Biochemist: The target is a YozE SAM-like domain-containing protein from Bacillaceae.

Target sequence: MKLNRSGKTSKEFFVSYLKLVMNTQKCSLEVAKEITFDRIFEGQPHCFGKEVYDNFLSAYEEMKESD

Starting minibinder: EEIIEKIARKLRRGAGSPDEIFREIQEAIRRMGGESARTIIRLIRRLLRLVRRLARRSPSARLLVPVLEALEEYYANQ

Structure prediction before any mutation:
């Protein structure tokens, strides 16, 4: 099976977006997580499917561990 | 400019992932390091118009709207 490098999209997408939010809003990772959830998911965790939401949570956990 | 046409083609074809396109946008902005913030914001706003138009039919475009809005805000504060 061939790995699609562009297909590893949602975790890296959310890492990049969370960093952008923190820099723009001058806020903590926890606040950025809330902002991201509101802006992207609009309060509906599975609006893009379970996999996308799981990737968002994975990105948050990855960044949280780096603290 | 050419990045806008590239992104438009990818979104219309459903070919690019949101992460790939986000990375391409950041790379394009990085290459504009000698440009004014005003020039960068103009690019972001053109991309926003395109992406918002396509968001009705493209999940990738829908995910890119908040990205471009955050980028616009970031560079407006520079």
């Amino acid at each position: 099976m061939k790995l699609n490098r562009s297909g590893k999209t949602s975790k890296e997408f959310f890492v990049s977006y969370l960093k952008l939010v923190m820099n723009t809003q001058k806020c903590s990772l926890e606040v950025a997580k809330e902002i991201t959830f509101d802006r992207i998911f609009e309060g509906q965790p599975h609006c893009f499917g379970k996999e996308v939401y799981d990737n968002f949570l994975s990105a948050y956990e990855e960044m949280k561990e780096s603290d | 400019e050419e990045i806008i046409e590239k992104i438009a083609r990818k979104l219309r074809r459903g070919a690019g992932s949101p992460d790939e396109i986000f990375r391409e946008i950041q790379e394009a902005i990085r290459r504009m390091g000698g440009e004014s913030a005003r020039t960068i914001i103009r690019l972001i706003r053109r991309l926003l118009r395109l992406v918002r138009r396509l968001a009705r039919r493209s999940p990738s475009a829908r995910l890119l709207v908040p990205v471009l809005e955050a980028l616009e805000e970031y560079y407006a504060n520079q």

Structural biologist: All structures and effects on binding here are computed by a model, not measured.

Biochemist: What does S17->E/F22->I/P66->M/L71->F do to the binder?

Structural biologist: On the target, S17 touches T9, F22 touches F13, S16 and Y17, P66 touches Y17 and I40, and L71 touches L20. Computed binding goes down sharply. No reliable complex emerges, so I can't single out a culprit, and the start remains our template.

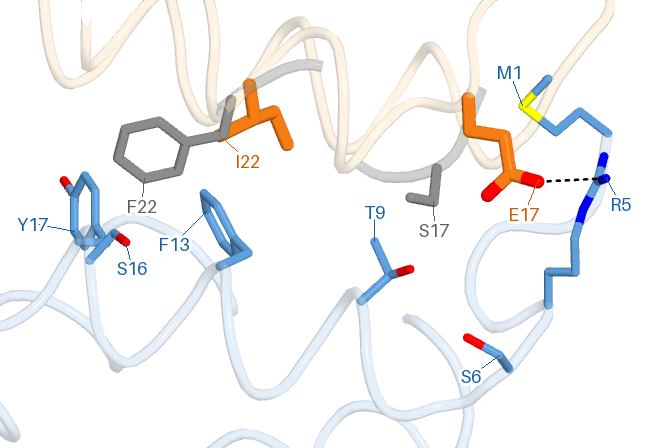
F22->I and S17->E near target T9, F13, S16 and Y17, with old side chains gray, new ones orange and target residues blue. These views use one predicted model apiece and draw its polar contacts as dashes; the text counts only contacts that most of the models share.

Biochemist: And L63->E/L64->A?

Structural biologist: L63 rests on target F48, while L64 grazes target F13. This mutant comes out far behind in the prediction and cannot be placed with confidence. A charge beside those aromatic rings may be costly.

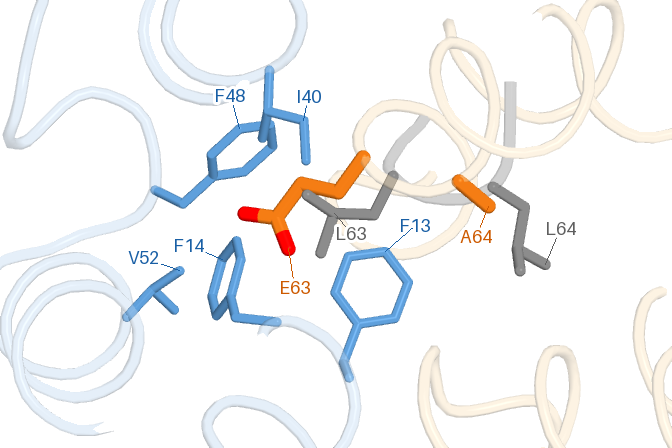
L63->E/L64->A laid onto the template's pose, near target F13, I40 and F48.

Biochemist: What about P59->Q/V67->M?

Structural biologist: P59 has no lasting contact, and V67 lies against target F13 and Y17. Computed binding goes up, making this the template. Q59 reaches target F48 and M67 adds target S16, although binder F22 leaves target F13 and Y17. Either new contact could explain the gain.

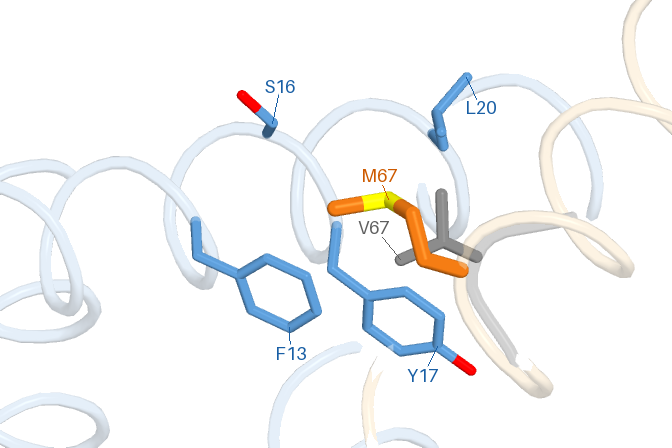
V67->M beside target F13, S16, Y17 and L20.

Biochemist: How does L64->F/A70->T fare?

Structural biologist: L64 only brushes target F13, while A70 sits on target Y17 and L20. The mutant falls behind in the prediction. F64 makes no steady contact, and T70 hydrogen-bonds to target Y17 and R39. The binder shifts, losing M67's contact with target S16 and E73's with target T24, which may offset those bonds.

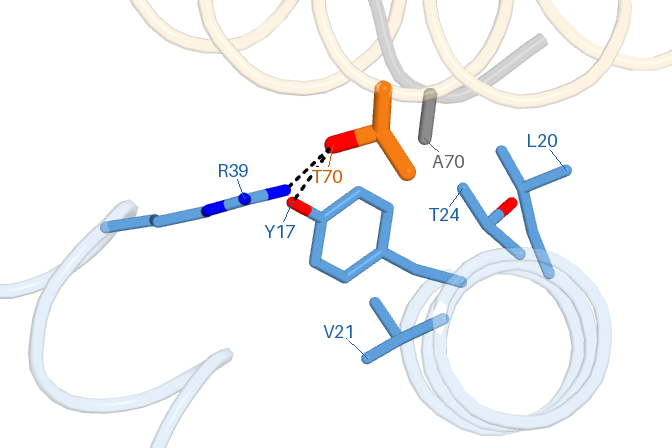
A70->T among target Y17, L20, V21 and R39.

Biochemist: And A70->I/Y74->H?

Structural biologist: A70 meets target Y17 and L20, and Y74, a turn along helix 4, covers target L20, N23 and T24. Binding is far less likely, by the model. I70 adds target V21 and R39, but H74 keeps only T24, and binder E73 loses its hydrogen bond to target Q25. Thinner packing at this end may be responsible.

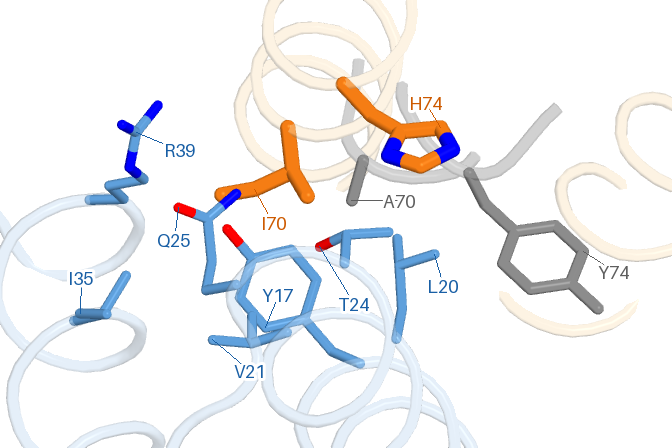
A70->I/Y74->H near target Y17, L20, T24 and Q25.

Biochemist: What happens with R62->M/E73->K?

Structural biologist: R62 leans on target F48, while E73 touches target T24 and hydrogen-bonds to Q25. Computed binding goes down. M62 retains F48, but K73 hardly reaches either partner. That loss may outweigh a new salt bridge from binder E69 to target R39.

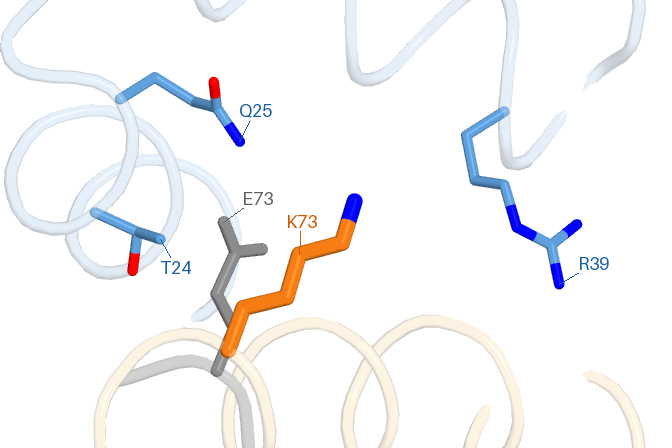
E73->K beside target T24, Q25 and R39.

Biochemist: And R62->K/P66->D?

Structural biologist: R62 contacts target F48, and P66 target Y17 and I40. The pair comes out far behind in the prediction, with no dependable binding arrangement. Aspartate probably suits that hydrophobic patch poorly, though its effect isn't isolated.

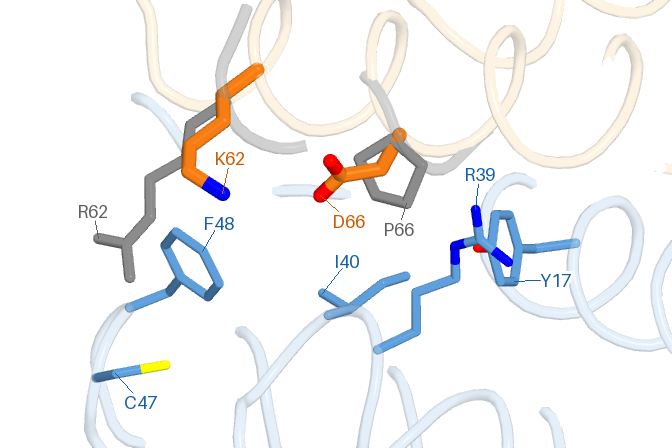
R62->K/P66->D near target Y17, I40 and F48.

Biochemist: What of E2->P/D19->L/R31->D/I41->V?

Structural biologist: Only D19, in helix 2, consistently touches the target, at F13. The mutant is less likely to bind, by the model. L19 meets target E12 and F13, while binder M67 loses target S16 and A70 loses target Y17. The three mutations outside the interface might alter how the helices sit.

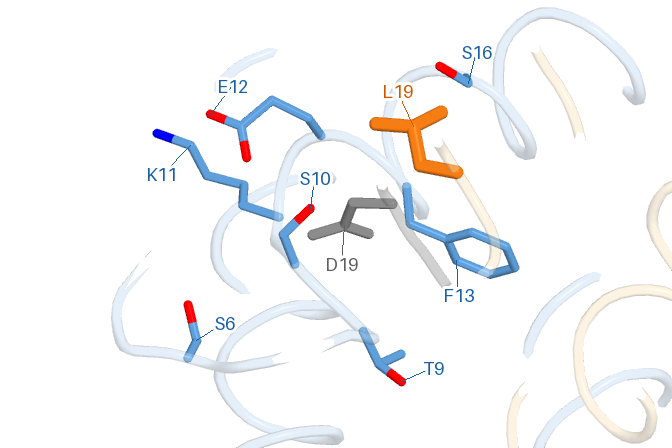
D19->L near target T9, S10, E12 and F13.

Biochemist: How about R62->L/L71->N?

Structural biologist: R62 lies on target F48, and L71 on target L20. Computed binding drops steeply, and the model finds no convincing complex. Polar asparagine may be a poor substitute in a contact between leucines.

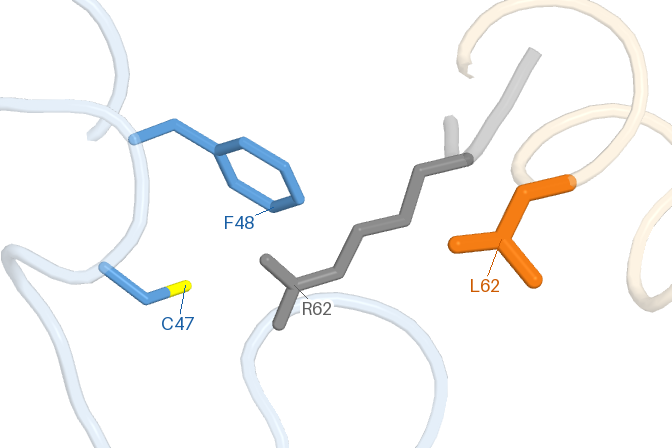
R62->L beside target C47 and F48.

Biochemist: And P18->R/L71->P?

Structural biologist: P18 touches target F13, and L71 target L20. This lands far behind in the prediction, its placement uncertain. Proline within helix 4 could break backbone hydrogen bonding, or arginine could crowd F13.

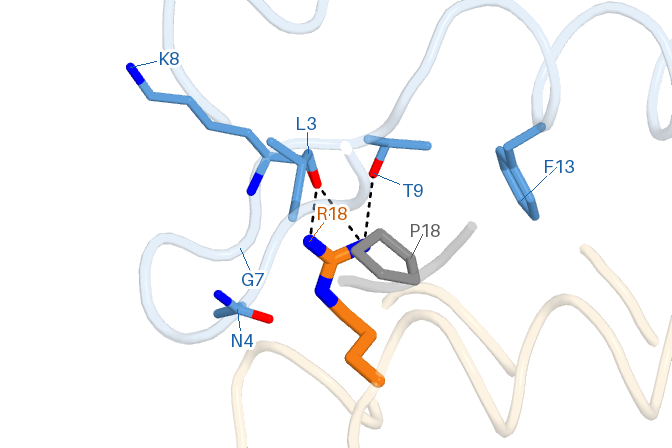
P18->R near target K8, T9 and F13.

Biochemist: What does V51->A/M67->V/A70->T/N77->R do?

Structural biologist: V51 has no steady partner. M67 contacts target F13, S16 and Y17, A70 contacts target Y17 and L20, and N77 skims target T24. The mutant comes out ahead in the prediction and becomes the template.

T70 hydrogen-bonds to target Y17 and R39, and R77 to target T24's backbone. Binder F22 regains target F13 and Y17, and binder R23 forms a salt bridge with target E12. These additions plausibly help, but A70->T also appears in a losing mutant, so context may matter.

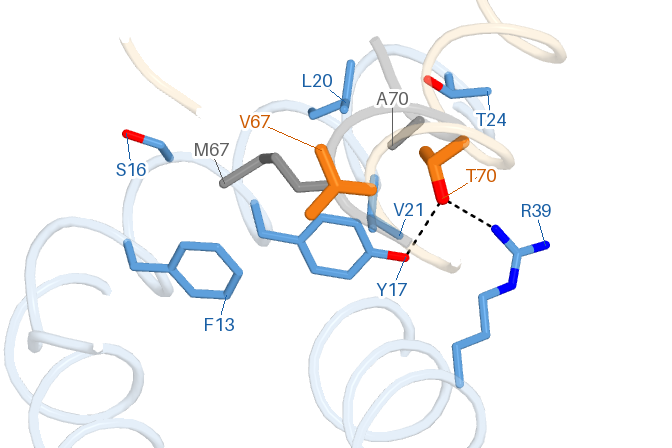
A70->T and M67->V near target F13, Y17, L20 and R39.

Biochemist: And L63->Y/Y74->Q?

Structural biologist: L63 sits against target T9 and F48, and Y74 against target L20, N23 and T24. Computed binding goes far down. Y63 gains contacts, including a hydrogen bond to T9, but Q74 retains only T24. As with histidine, losing tyrosine's broad packing at 74 may be the cost.

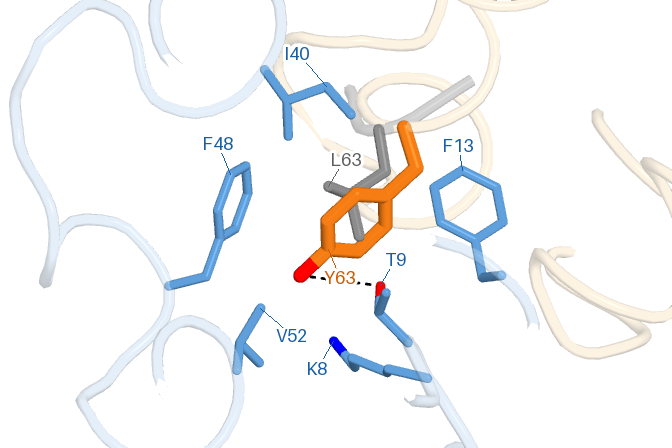
L63->Y among target T9, F13, F48 and V52.

Biochemist: What about D19->E/P66->L?

Structural biologist: D19 touches target T9 and F13 and hydrogen-bonds to S10, while P66 meets target R39 and I40. By the model, binding becomes much less likely. L66 keeps those partners, but E19 loses S10 and approaches target E12, whose salt bridge with binder R23 disappears. Repulsion between the glutamates probably contributes.

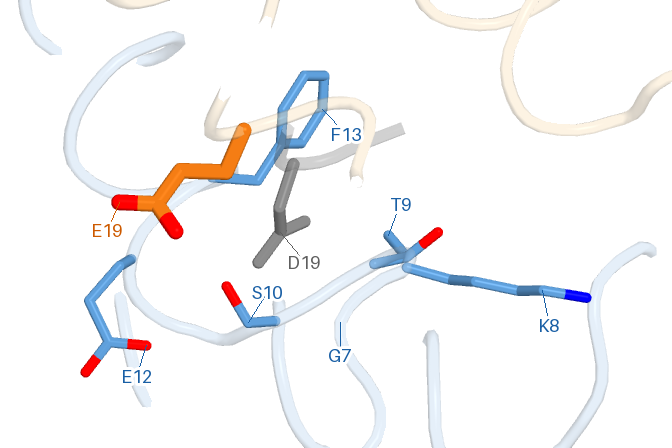
D19->E near target S10, E12 and F13.

Biochemist: How does F22->W/R23->K/Q59->N/E73->H do?

Structural biologist: F22 covers target F13, S16 and Y17, R23 pairs with target E12, Q59 touches target F48, and E73 bonds with target Q25 and R39. The mutant trails far behind in the prediction. W22 trades Y17 for target L20 and hydrogen-bonds to S16, while the other three lose steady contact. Together those losses could explain it.

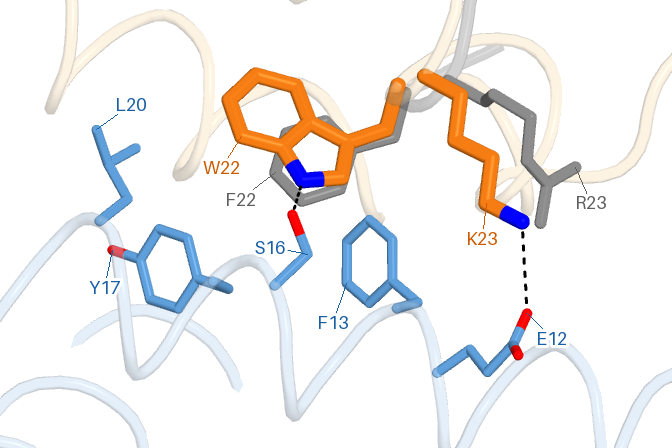
F22->W and R23->K near target E12, F13, S16 and L20.

Biochemist: And L63->I/R77->E?

Structural biologist: L63 contacts target T9 and F48, and R77 bonds to target T24's backbone. Computed binding is about level, so the template stays. I63 adds target F13, while E77 lets go. Either that backbone bond matters little or the changes cancel.

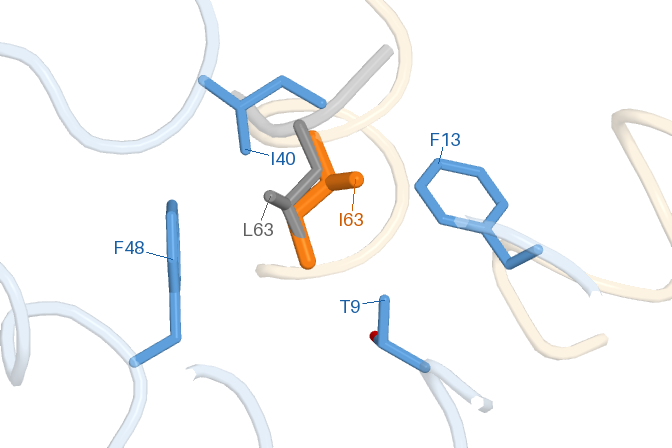
L63->I among target T9, F13, I40 and F48.

Biochemist: What happens with R23->M/T70->S?

Structural biologist: R23 pairs with target E12. T70 hydrogen-bonds to target Y17 and R39 and nestles against Y17, L20, V21 and T24. Computed binding falls sharply. M23 loses the salt bridge, and S70 keeps only the Y17 bond and L20 contact. Threonine's methyl group may help seat its hydroxyl, though either mutation could matter.

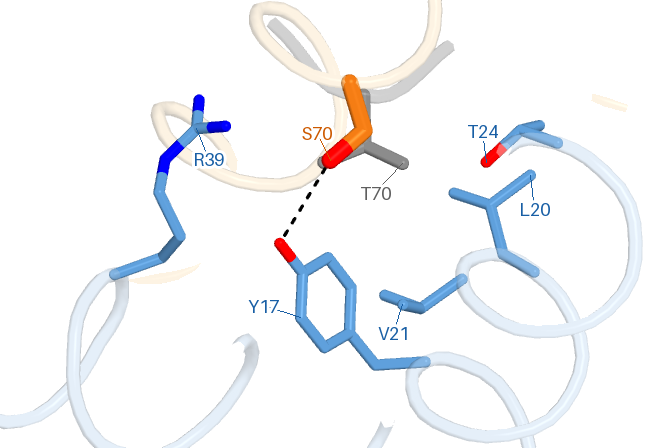
T70->S near target Y17, L20, V21 and R39.

Biochemist: And D19->L/L54->K?

Structural biologist: D19 lies against target T9, S10 and F13, hydrogen-bonding to S10, and L54 has no regular contact. This mutant is more likely to bind, by the model, and becomes the template. L19 rests on target E12 and F13, and binder F22 adds target L20, although R23's salt bridge and some T70 packing go. Nonpolar contact may compensate, but D19->L loses in other company, so it can't take sole credit.

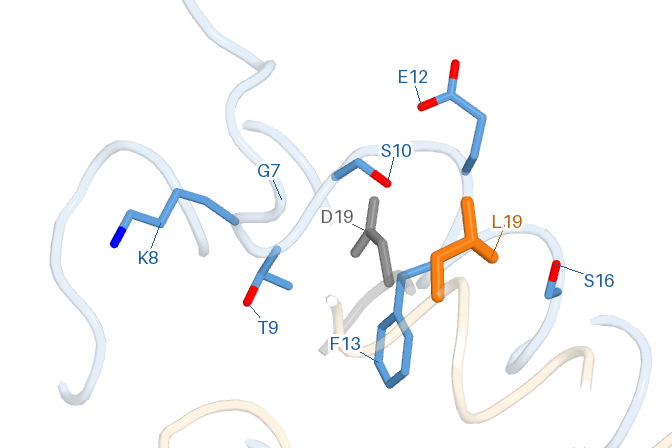
D19->L beside target S10, E12, F13 and S16.

Biochemist: What about L19->I/F22->Y/T70->I/L71->E?

Structural biologist: L19 touches target E12 and F13, and F22 spans target F13, S16, Y17 and L20. T70 bonds to target Y17 and R39 and, like L71, touches L20. The mutant comes out far behind in the prediction. I19 keeps its partners, Y22 retains only S16, and I70 packs more widely but loses threonine's hydrogen bonds. E71 puts a charge against L20. Any of those three altered fits could hurt.

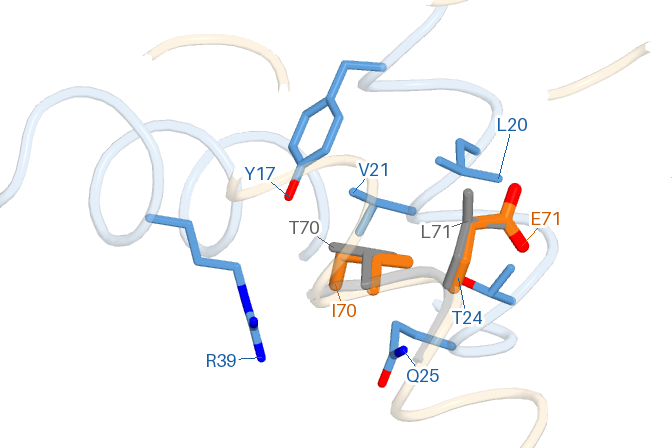
T70->I and L71->E near target Y17, L20, T24 and R39.

Biochemist: And E2->P/K6->R?

Structural biologist: Both lie near the binder's N-terminus, without steady target contact. Computed binding goes up, and this becomes the template. Neither new residue engages the target, so contacts don't explain the gain.

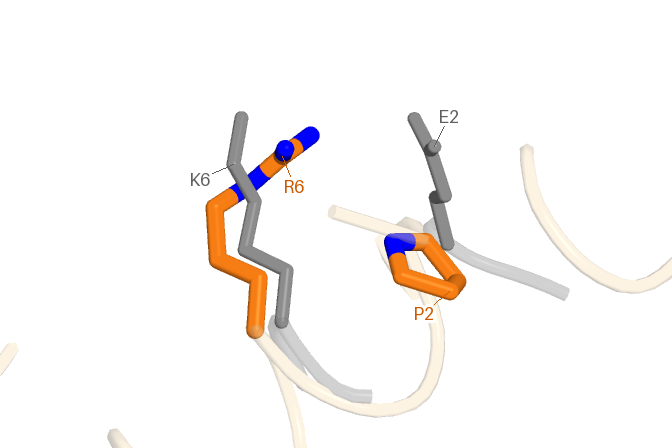
E2->P/K6->R, with no target residue close enough to draw.

Biochemist: Which design is best overall?

Structural biologist: That one, far ahead of the start in the prediction. It carries E2->P/K6->R/D19->L/V51->A/L54->K/P59->Q/A70->T/N77->R, with valine restored at 67.

Final sequence: EPIIERIARKLRRGAGSPLEIFREIQEAIRRMGGESARTIIRLIRRLLRLARRKARRSQSARLLVPVLETLEEYYARQ

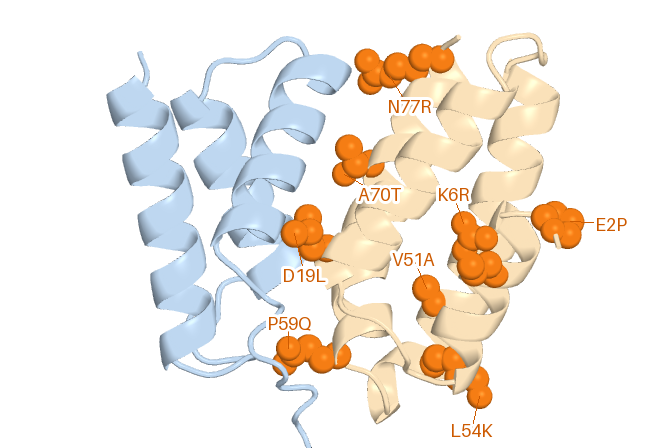
The final complex, with the target pale blue, the binder pale orange and side chains differing from the start as orange spheres.

Biochemist: So what does this target want from a binder?

Structural biologist: The predictions favor nonpolar side chains over target F13, Y17, L20, I40 and F48. Binder helix 2 supplies P18, L19 and F22, and helix 4 supplies L63, P66, V67 and L71, with isoleucine apparently tolerated at 63 and methionine at 67.

Around that core, they favor threonine at 70 hydrogen-bonding to target Y17, glutamate at 73 pairing with target R39, tyrosine at 74 against target T24, glutamine at 59 reaching target T9 and F48, and arginine at 62 on F48.

They disfavor mutants with acidic residues at 63, 66 or 71, glutamate at 19 near target E12, asparagine or proline at 71, serine or isoleucine at 70, or the tested replacements for F22, R62, E73 and Y74. Since every mutant combines changes, each individual preference remains an inference.